# Substitutions in a nanobody against toxin ParE1/3/4

The target is toxin ParE1/3/4 from Rhodobacterales, possibly a single domain of it, and the binder is a 117-residue nanobody. All structures and binding outcomes here are computational estimates, and none has been measured.

Target sequence: MRLRPRARADLLAIRDWGTERWGEDRAKEFLEGLIEAIERLEAHPEMGRPREAFGAGLRSIRHRGYVIFYEIDGGRPVIVAVIHERRNLAALQFGDALESE

Starting design: QVQLQESGGGLVQPGGSLRLSCAASGFTVSDNPMRWYRQAPGEEREFVAFIFEIVGFTNYADSVKGRFTISRDNGKNTLYLQMNSLKPEDTAVYFCVARTPGGSLSWGQGTQVTVSS

In silico complex, binder last:
Amino acid sequence: MRLRPRARADLLAIRDWGTERWGEDRAKEFLEGLIEAIERLEAHPEMGRPREAFGAGLRSIRHRGYVIFYEIDGGRPVIVAVIHERRNLAALQFGDALESE
Amino acid sequence: QVQLQESGGGLVQPGGSLRLSCAASGFTVSDNPMRWYRQAPGEEREFVAFIFEIVGFTNYADSVKGRFTISRDNGKNTLYLQMNSLKPEDTAVYFCVARTPGGSLSWGQGTQVTVSS
Repeated sequence: MRLRPRARADLLAIRDWGTERWGEDRAKEFLEGLIEAIERLEAHPEMGRPREAFGAGLRSIRHRGYVIFYEIDGGRPVIVAVIHERRNLAALQFGDALESE
Repeated sequence: QVQLQESGGGLVQPGGSLRLSCAASGFTVSDNPMRWYRQAPGEEREFVAFIFEIVGFTNYADSVKGRFTISRDNGKNTLYLQMNSLKPEDTAVYFCVARTPGGSLSWGQGTQVTVSS
């Protein structure tokens, strides 16, 4: 599974936030579901919606209130970011995504 | 092309310990979510443990929490299941499983664990 540094940081932040908000058991269940959604992209890299407005070749899938942004490289998904759908996505630029947080 | 091979099963007394190994080839254990499942005779396969090292995530079935520890060795591309305080109800064939690059689901052949007096 290939994750950009931003995507890894997003997953760690989701784990930490979910643990604080829901407790460890519910946070683990939720994070496992996100990981499983990302795993499905290995089987079907083209299943996501094209998101050219956020970057050339960028695609996304949704899972339980999060948007998983990815690109396809060598026929395999590379996860770019994992962002809550209620966040202002129009303010994000994935080259500078950390600045817009 | 991806292969998973379990080892370390055997016969053990209640309260004993075993360490299962899952040697992997054709992909990298530390870069991928990895799982242990088990199957007792006449039962469906049951989730045991999950690791995804990249995000420091582990999870366990309630029946094994505090007794079993999932881990890996980066240098050997090997997944482990340390099983302590074994009980007769832990008797099963144990499998490692991964969804690999290209989306194929790969299961090992299984290793038998038998816990009896």

Numbering is sequential along each chain and follows no antibody scheme. In the binder's CDR1, D31 and N32 hydrogen bond to the backbone of target M1, P33 rests against target M1, I35 and E39, and R35 forms a salt bridge with target E39. CDR2 lays F50, F52, I54, V55 and F57 across a mostly helical surface that includes target L3, L11, L31 and I35. In CDR3, R99 meets target E39 and P101 meets target R76. This design is the first baseline, meaning the best so far, from which each new design is made.

## Design 1: D31F and P33Y

D31F and P33Y in the binder are expected to lower affinity sharply. In the baseline, D31 makes a backbone hydrogen bond with target M1, and P33 fits against target M1, I35 and E39. The variant cannot be placed reliably, so its contacts are unknown. Tyrosine may be too bulky for the proline's space, though either substitution could be responsible. Neither is kept.

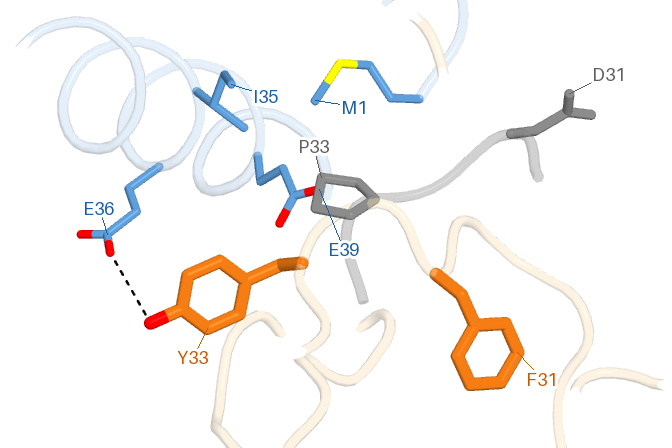
P33Y and D31F near target M1, I35, E36 and E39, with old side chains gray, new ones orange and target residues blue. Each close-up shows one of several predicted models, with close polar atoms joined by dashes; the discussion ignores those that don't recur across predictions.

## Design 2: R35Y and G103L

Variant R35Y/G103L is predicted to be strongly affinity-lowering. Binder R35 pairs with target E39 in the baseline, while G103 only grazes target E42 and A43. No dependable binding mode emerges afterward. Tyrosine cannot supply the charge for that salt bridge, and leucine may restrict a loop that glycine leaves flexible. The baseline stands.

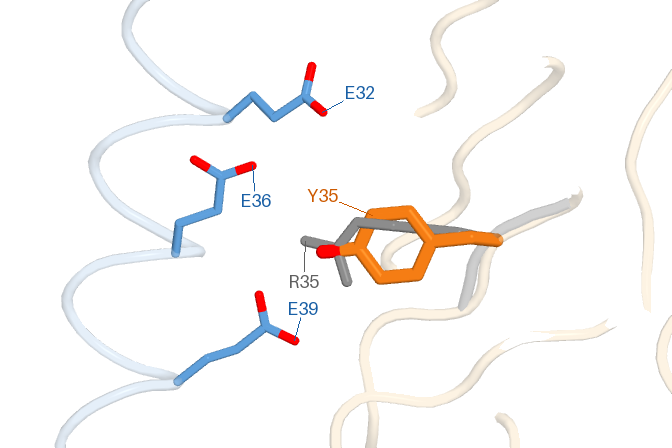
R35Y overlaid on the baseline pose, beside target E32, E36 and E39.

## Design 3: F50M and V55S

In the model, the F50M/V55S variant seems to bind far less strongly than the baseline. Binder F50 originally lies against target E32 and I35, and V55 touches target L11 while its backbone hydrogen bonds to target R15. The variant's placement is uncertain. Serine plausibly suits the leucine surface poorly, but losing the aromatic ring may also matter. Both substitutions are dropped.

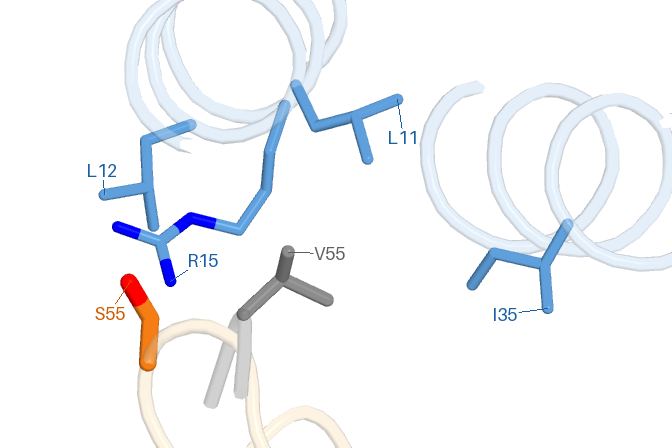
V55S overlaid on the baseline pose, with target L11, L12, R15 and I35.

## Design 4: F57E and G102H

F57E and G102H are expected to reduce affinity greatly. Binder F57 covers target K28, L31 and E32 in the baseline, and G102 sits at the fringe by target E42 and A43. The new complex is too uncertain to read. A carboxylate would probably be unwelcome between a leucine and another acid, although histidine's share is unknown. The baseline is unchanged.

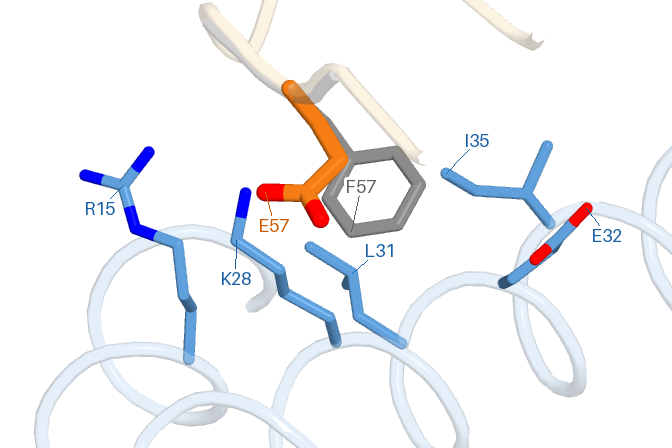
F57E among target R15, K28, L31, E32 and I35.

## Design 5: F52I and T100D

Variant F52I/T100D is computed to be affinity-lowering. Binder F52 spans target M1, L3 and I35, whereas I52 reaches only M1 and I35. Binder I54 also stops resting against target R8. D100, like the threonine before it, hardly meets target E42. The contacts suggest that isoleucine underfills the ring's space, though the added negative charge may contribute. Neither is carried forward.

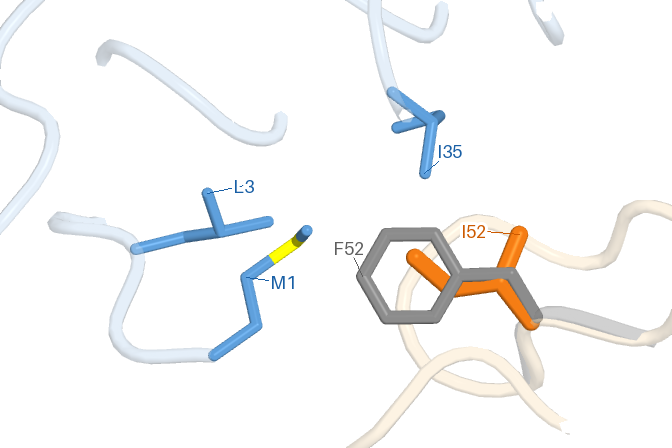
F52I beside target M1, L3 and I35.

## Design 6: P33R and V55T

The prediction suggests that P33R/V55T binds much less strongly than the baseline. Binder P33 starts against target M1, I35 and E39, and V55 against target L11, but the variant finds no trustworthy pose. Arginine could in principle pair with target E39, yet it may be too long for this close fit. Threonine meanwhile puts a hydroxyl into a nonpolar contact. The baseline stays.

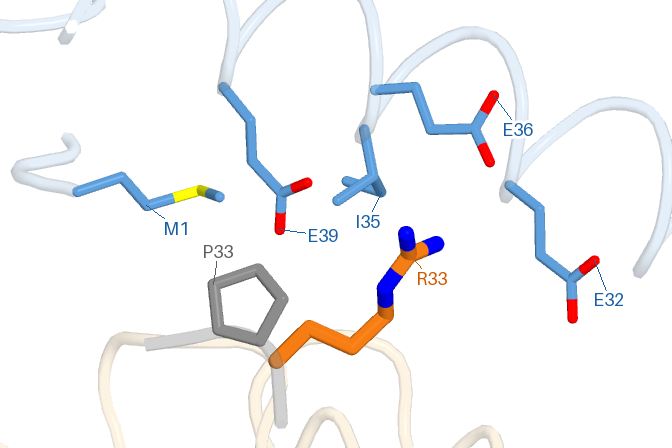
P33R with target M1, E32, I35, E36 and E39.

## Design 7: I54P and R99L

I54P and R99L in the binder are expected to raise affinity. I54 leans on target R8 and hydrogen bonds to it through the backbone, while P54 only skims target L3 and R8 in this model. L99 keeps the arginine's contact with target E39 and adds E42, and binder F57 gains target I35. Proline may steady CDR2, and leucine may fit the glutamates' nonpolar stems, but their effects are not separated. Both enter the baseline.

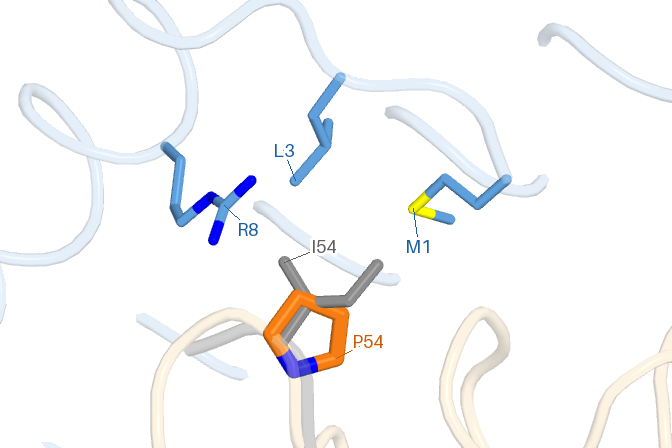
I54P near target M1, L3 and R8.

## Design 8: G56E and T100Q

Variant G56E/T100Q is predicted to be affinity-enhancing. Binder G56 scarcely reaches target R15, whereas E56 forms a salt bridge with it. Binder position 100 goes from no consistent contact to a faint one with target E42. The new charge pair is the likelier explanation, although it is not tested alone. Both substitutions are carried forward.

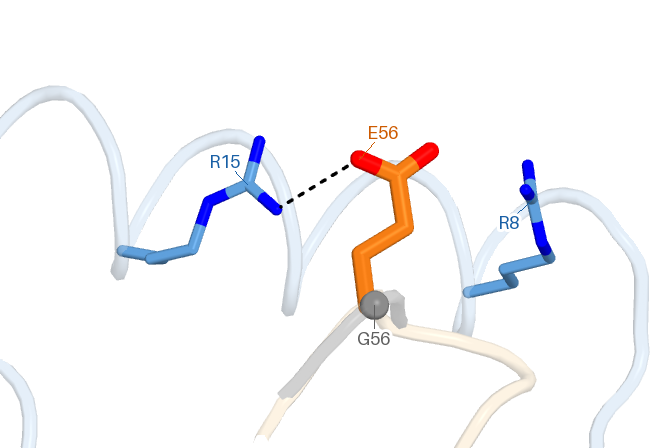
G56E beside target R8 and R15.

## Design 9: F57Y and G102P

As modelled, the F57Y/G102P variant appears to bind far less strongly than the baseline. Binder Y57 keeps the ring's contacts with target K28, L31 and E32, loses I35, and adds hydrogen bonds to target E32 and the K28 backbone. P102, like glycine, just brushes target E42 and A43. These contacts do not explain so large a drop. Burying a hydroxyl or constraining CDR3 might be costly. Neither is kept.

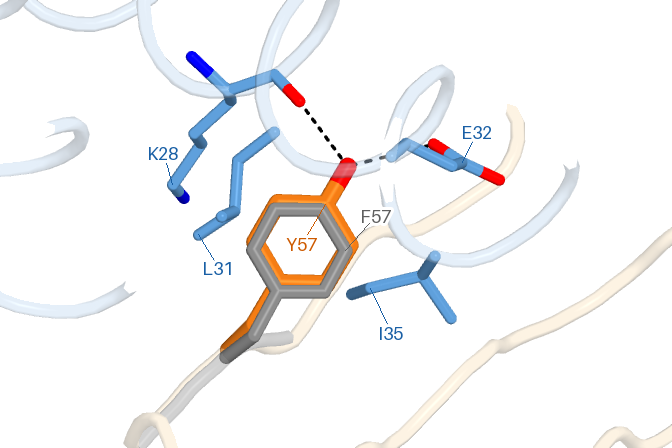
F57Y against target K28, L31, E32 and I35.

## Design 10: F52I and F57L

F52I and F57L are expected to lower affinity. Binder I52 retains target I35 but gives up M1 and L3, and L57 retains target K28, L31 and E32 but gives up I35. Binder V55 loses a baseline contact with target L12, while E56 gains a backbone hydrogen bond to target R15. The resemblance to design 5 points toward the missing ring at position 52. The baseline holds.

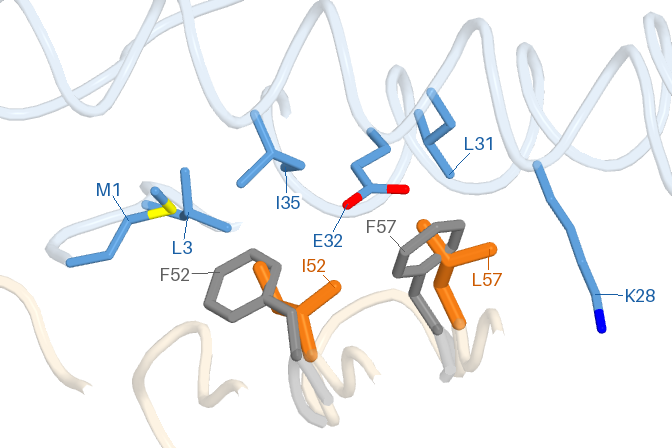
F57L and F52I with target M1, L3, K28, L31, E32 and I35.

## Design 11: N32Y and F52V

Variant N32Y/F52V is computed to be severely affinity-lowering. Binder N32 hydrogen bonds to the backbone of target M1, but Y32 only glances off target M1 and R76. Of the three target residues under F52, valine keeps just I35. Binder V55 also loses target L12 and its backbone hydrogen bond to target R15. Both substitutions probably loosen the hold on the target's N-terminus, and both are discarded.

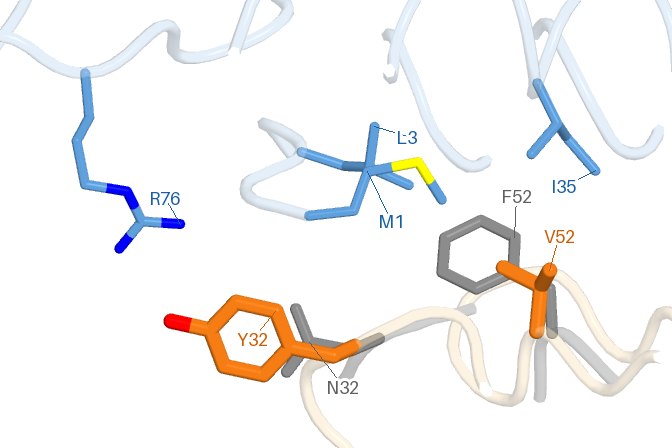
F52V and N32Y near target M1, L3, I35 and R76.

## Design 12: F50H and L99Y

It seems from the prediction that F50H/L99Y binds about as strongly as the baseline. Binder H50 preserves the phenylalanine's contacts with target E32 and I35 and adds a hydrogen bond to E32. Y99 stays on target E39 but lacks the leucine's contact with E42. Each change may be tolerated, or a gain may cancel a loss. The baseline is retained.

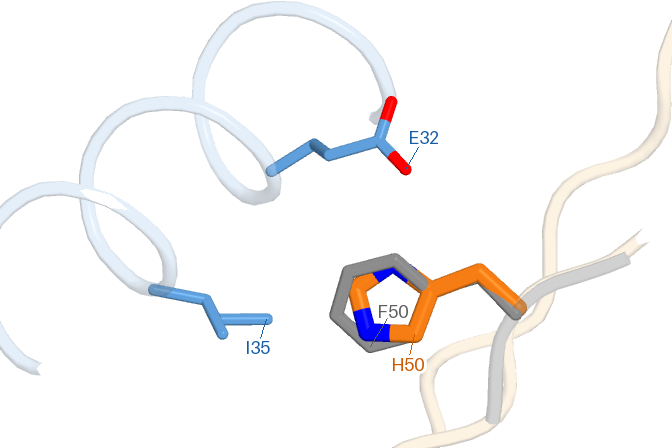
F50H beside target E32 and I35.

## Design 13: P33L and L105Y

P33L and L105Y in the binder are expected to weaken binding greatly. L33 keeps target I35 and E39 but loses M1, and Y105 lightly touches target E39 where leucine has no consistent partner. Binder D31 regains a backbone hydrogen bond to target M1, R35 gains a salt bridge with target E36, and F50 also meets E36. These gains do not account for the outcome, which may reflect the loss of proline's compact, rigid fit. Neither substitution is kept.

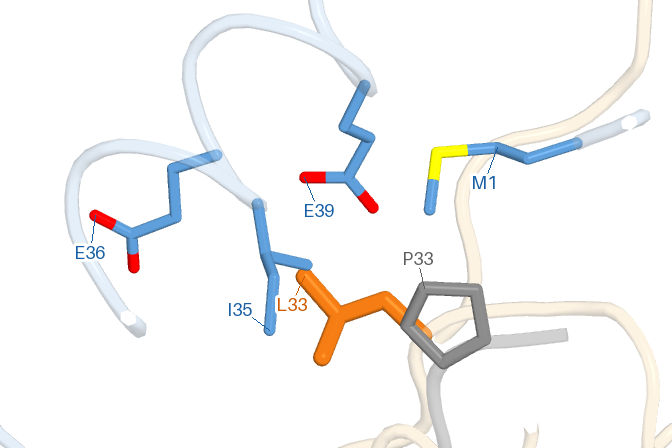
P33L with target M1, I35, E36 and E39.

## Design 14: F52I and P54I

Variant F52I/P54I is predicted to be affinity-lowering. Binder I52 again loses target L3. The restored I54 picks up that residue and keeps the backbone hydrogen bond to target R8 that P54 makes in the current baseline. Binder E56 adds a salt bridge to target R8 and a backbone hydrogen bond to R15, but V55 loses target L12 and F57 loses target I35. The new contacts apparently cannot offset the lost nonpolar ones. The baseline stands.

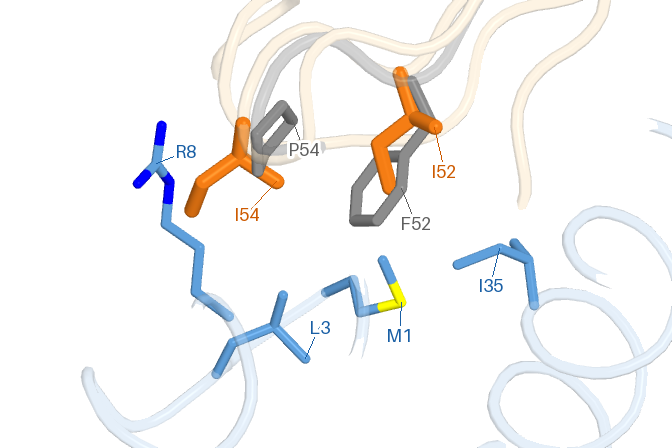
F52I and P54I near target M1, L3, R8 and I35.

## Design 15: V55I and F57L

In the model, the V55I/F57L variant seems to bind more strongly than the baseline. Binder I55 keeps valine's contacts with target L11 and L12 and its backbone hydrogen bond to R15, and now reaches target L31. L57 stays on target K28 and L31 while releasing E32 and I35. The larger residue at 55 and the smaller one at 57 may share this hydrophobic patch more comfortably. The pair joins the baseline.

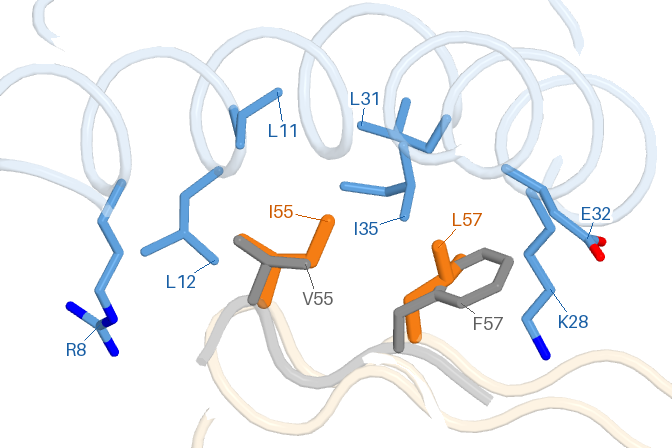
V55I and F57L among target L11, L12, K28, L31, E32 and I35.

## Design 16: R35Q and L57W

R35Q and L57W are expected to cut affinity steeply. In the baseline, binder R35 pairs with target E39, and L57 lies against target K28 and L31. The variant has no reliable placement. Glutamine removes the positive charge and tryptophan may crowd the helix, so either could explain the drop. Both are dropped.

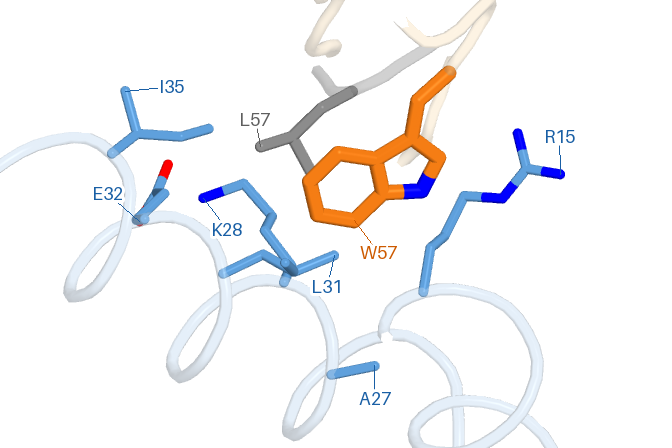
L57W with target R15, A27, K28, L31, E32 and I35.

## Design 17: D31L and N59Q

Variant D31L/N59Q is computed to be affinity-preserving. Binder position 31 trades its backbone hydrogen bond with target M1 for a marginal touch. Binder Q59 rests against target E32, where N59 makes a hydrogen bond. Neither bond appears essential in this setting, but with no clear gain the baseline stays.

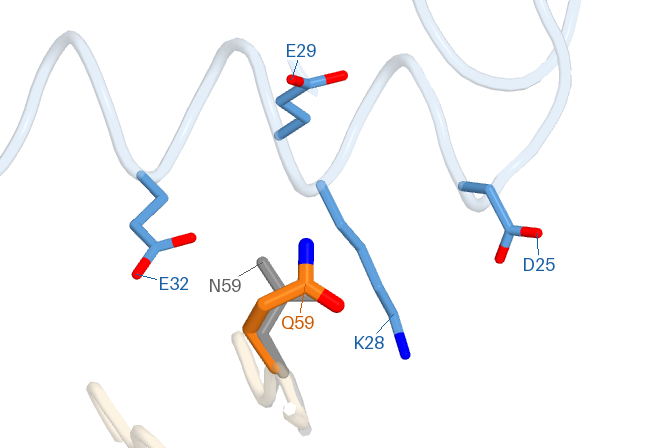
N59Q near target D25, K28, E29 and E32.

## Design 18: R35I and G102W

The prediction suggests that R35I/G102W binds far less strongly than the baseline. There, binder R35 forms its salt bridge with target E39, and the G102 backbone now hydrogen bonds to target E42. The variant's pose is too uncertain to assign contacts. Isoleucine cannot pair with the acid, and tryptophan may not fit where glycine approaches the helix. Neither is kept.

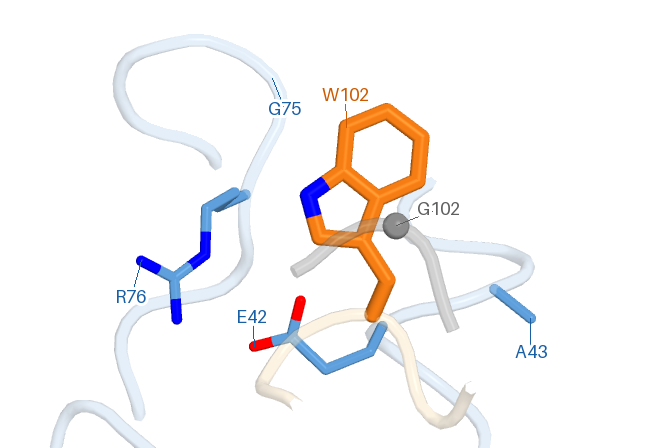
G102W overlaid on the baseline pose, beside target E42, A43, G75 and R76.

## The final design

Design 15 is the best overall. It carries I54P, V55I, G56E, F57L, R99L and T100Q, has a confidently modelled interface, and is predicted to bind far better than the starting design.

Final sequence: QVQLQESGGGLVQPGGSLRLSCAASGFTVSDNPMRWYRQAPGEEREFVAFIFEPIELTNYADSVKGRFTISRDNGKNTLYLQMNSLKPEDTAVYFCVALQPGGSLSWGQGTQVTVSS

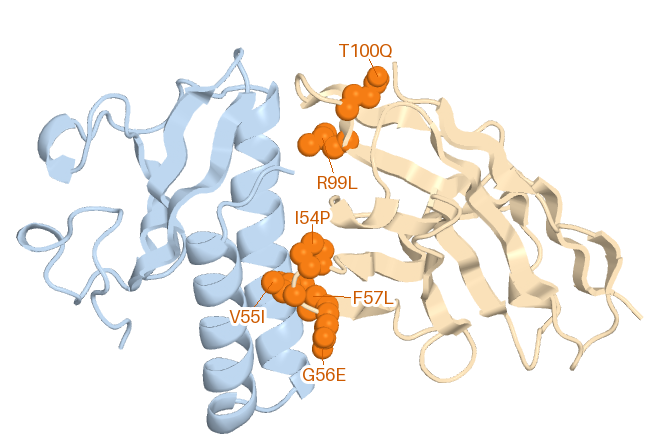
The final complex, with the target pale blue, the binder pale orange and side chains that differ from the start as orange spheres.

## What this target wants from a binder

The predictions favor a closely fitted nonpolar center. Binder P33 and F52 cover the surface around target M1 and I35, and every design replacing either fares worse. Isoleucine at binder position 55 with leucine at 57 suits the patch of target L11, L12 and L31. Binder position 50 accepts phenylalanine or, alongside L99Y, histidine.

Around that center, the predictions favor complementary charges, with binder R35 facing target E39 and binder E56 facing target R15. Proline at binder position 54 and leucine at 99 are favored together, while positions 31 and 59 appear more forgiving.

Because substitutions come in pairs, lessons about single positions remain inferences. In the binder, the predictions argue against larger residues at 33, neutral ones at 35 and smaller aliphatic ones at 52. They also disfavor polar side chains at 55 or 57, tryptophan at 57, and replacing the glycines at 102 and 103. Extra hydrogen bonds or salt bridges are not expected to rescue a design whose central fit is disturbed.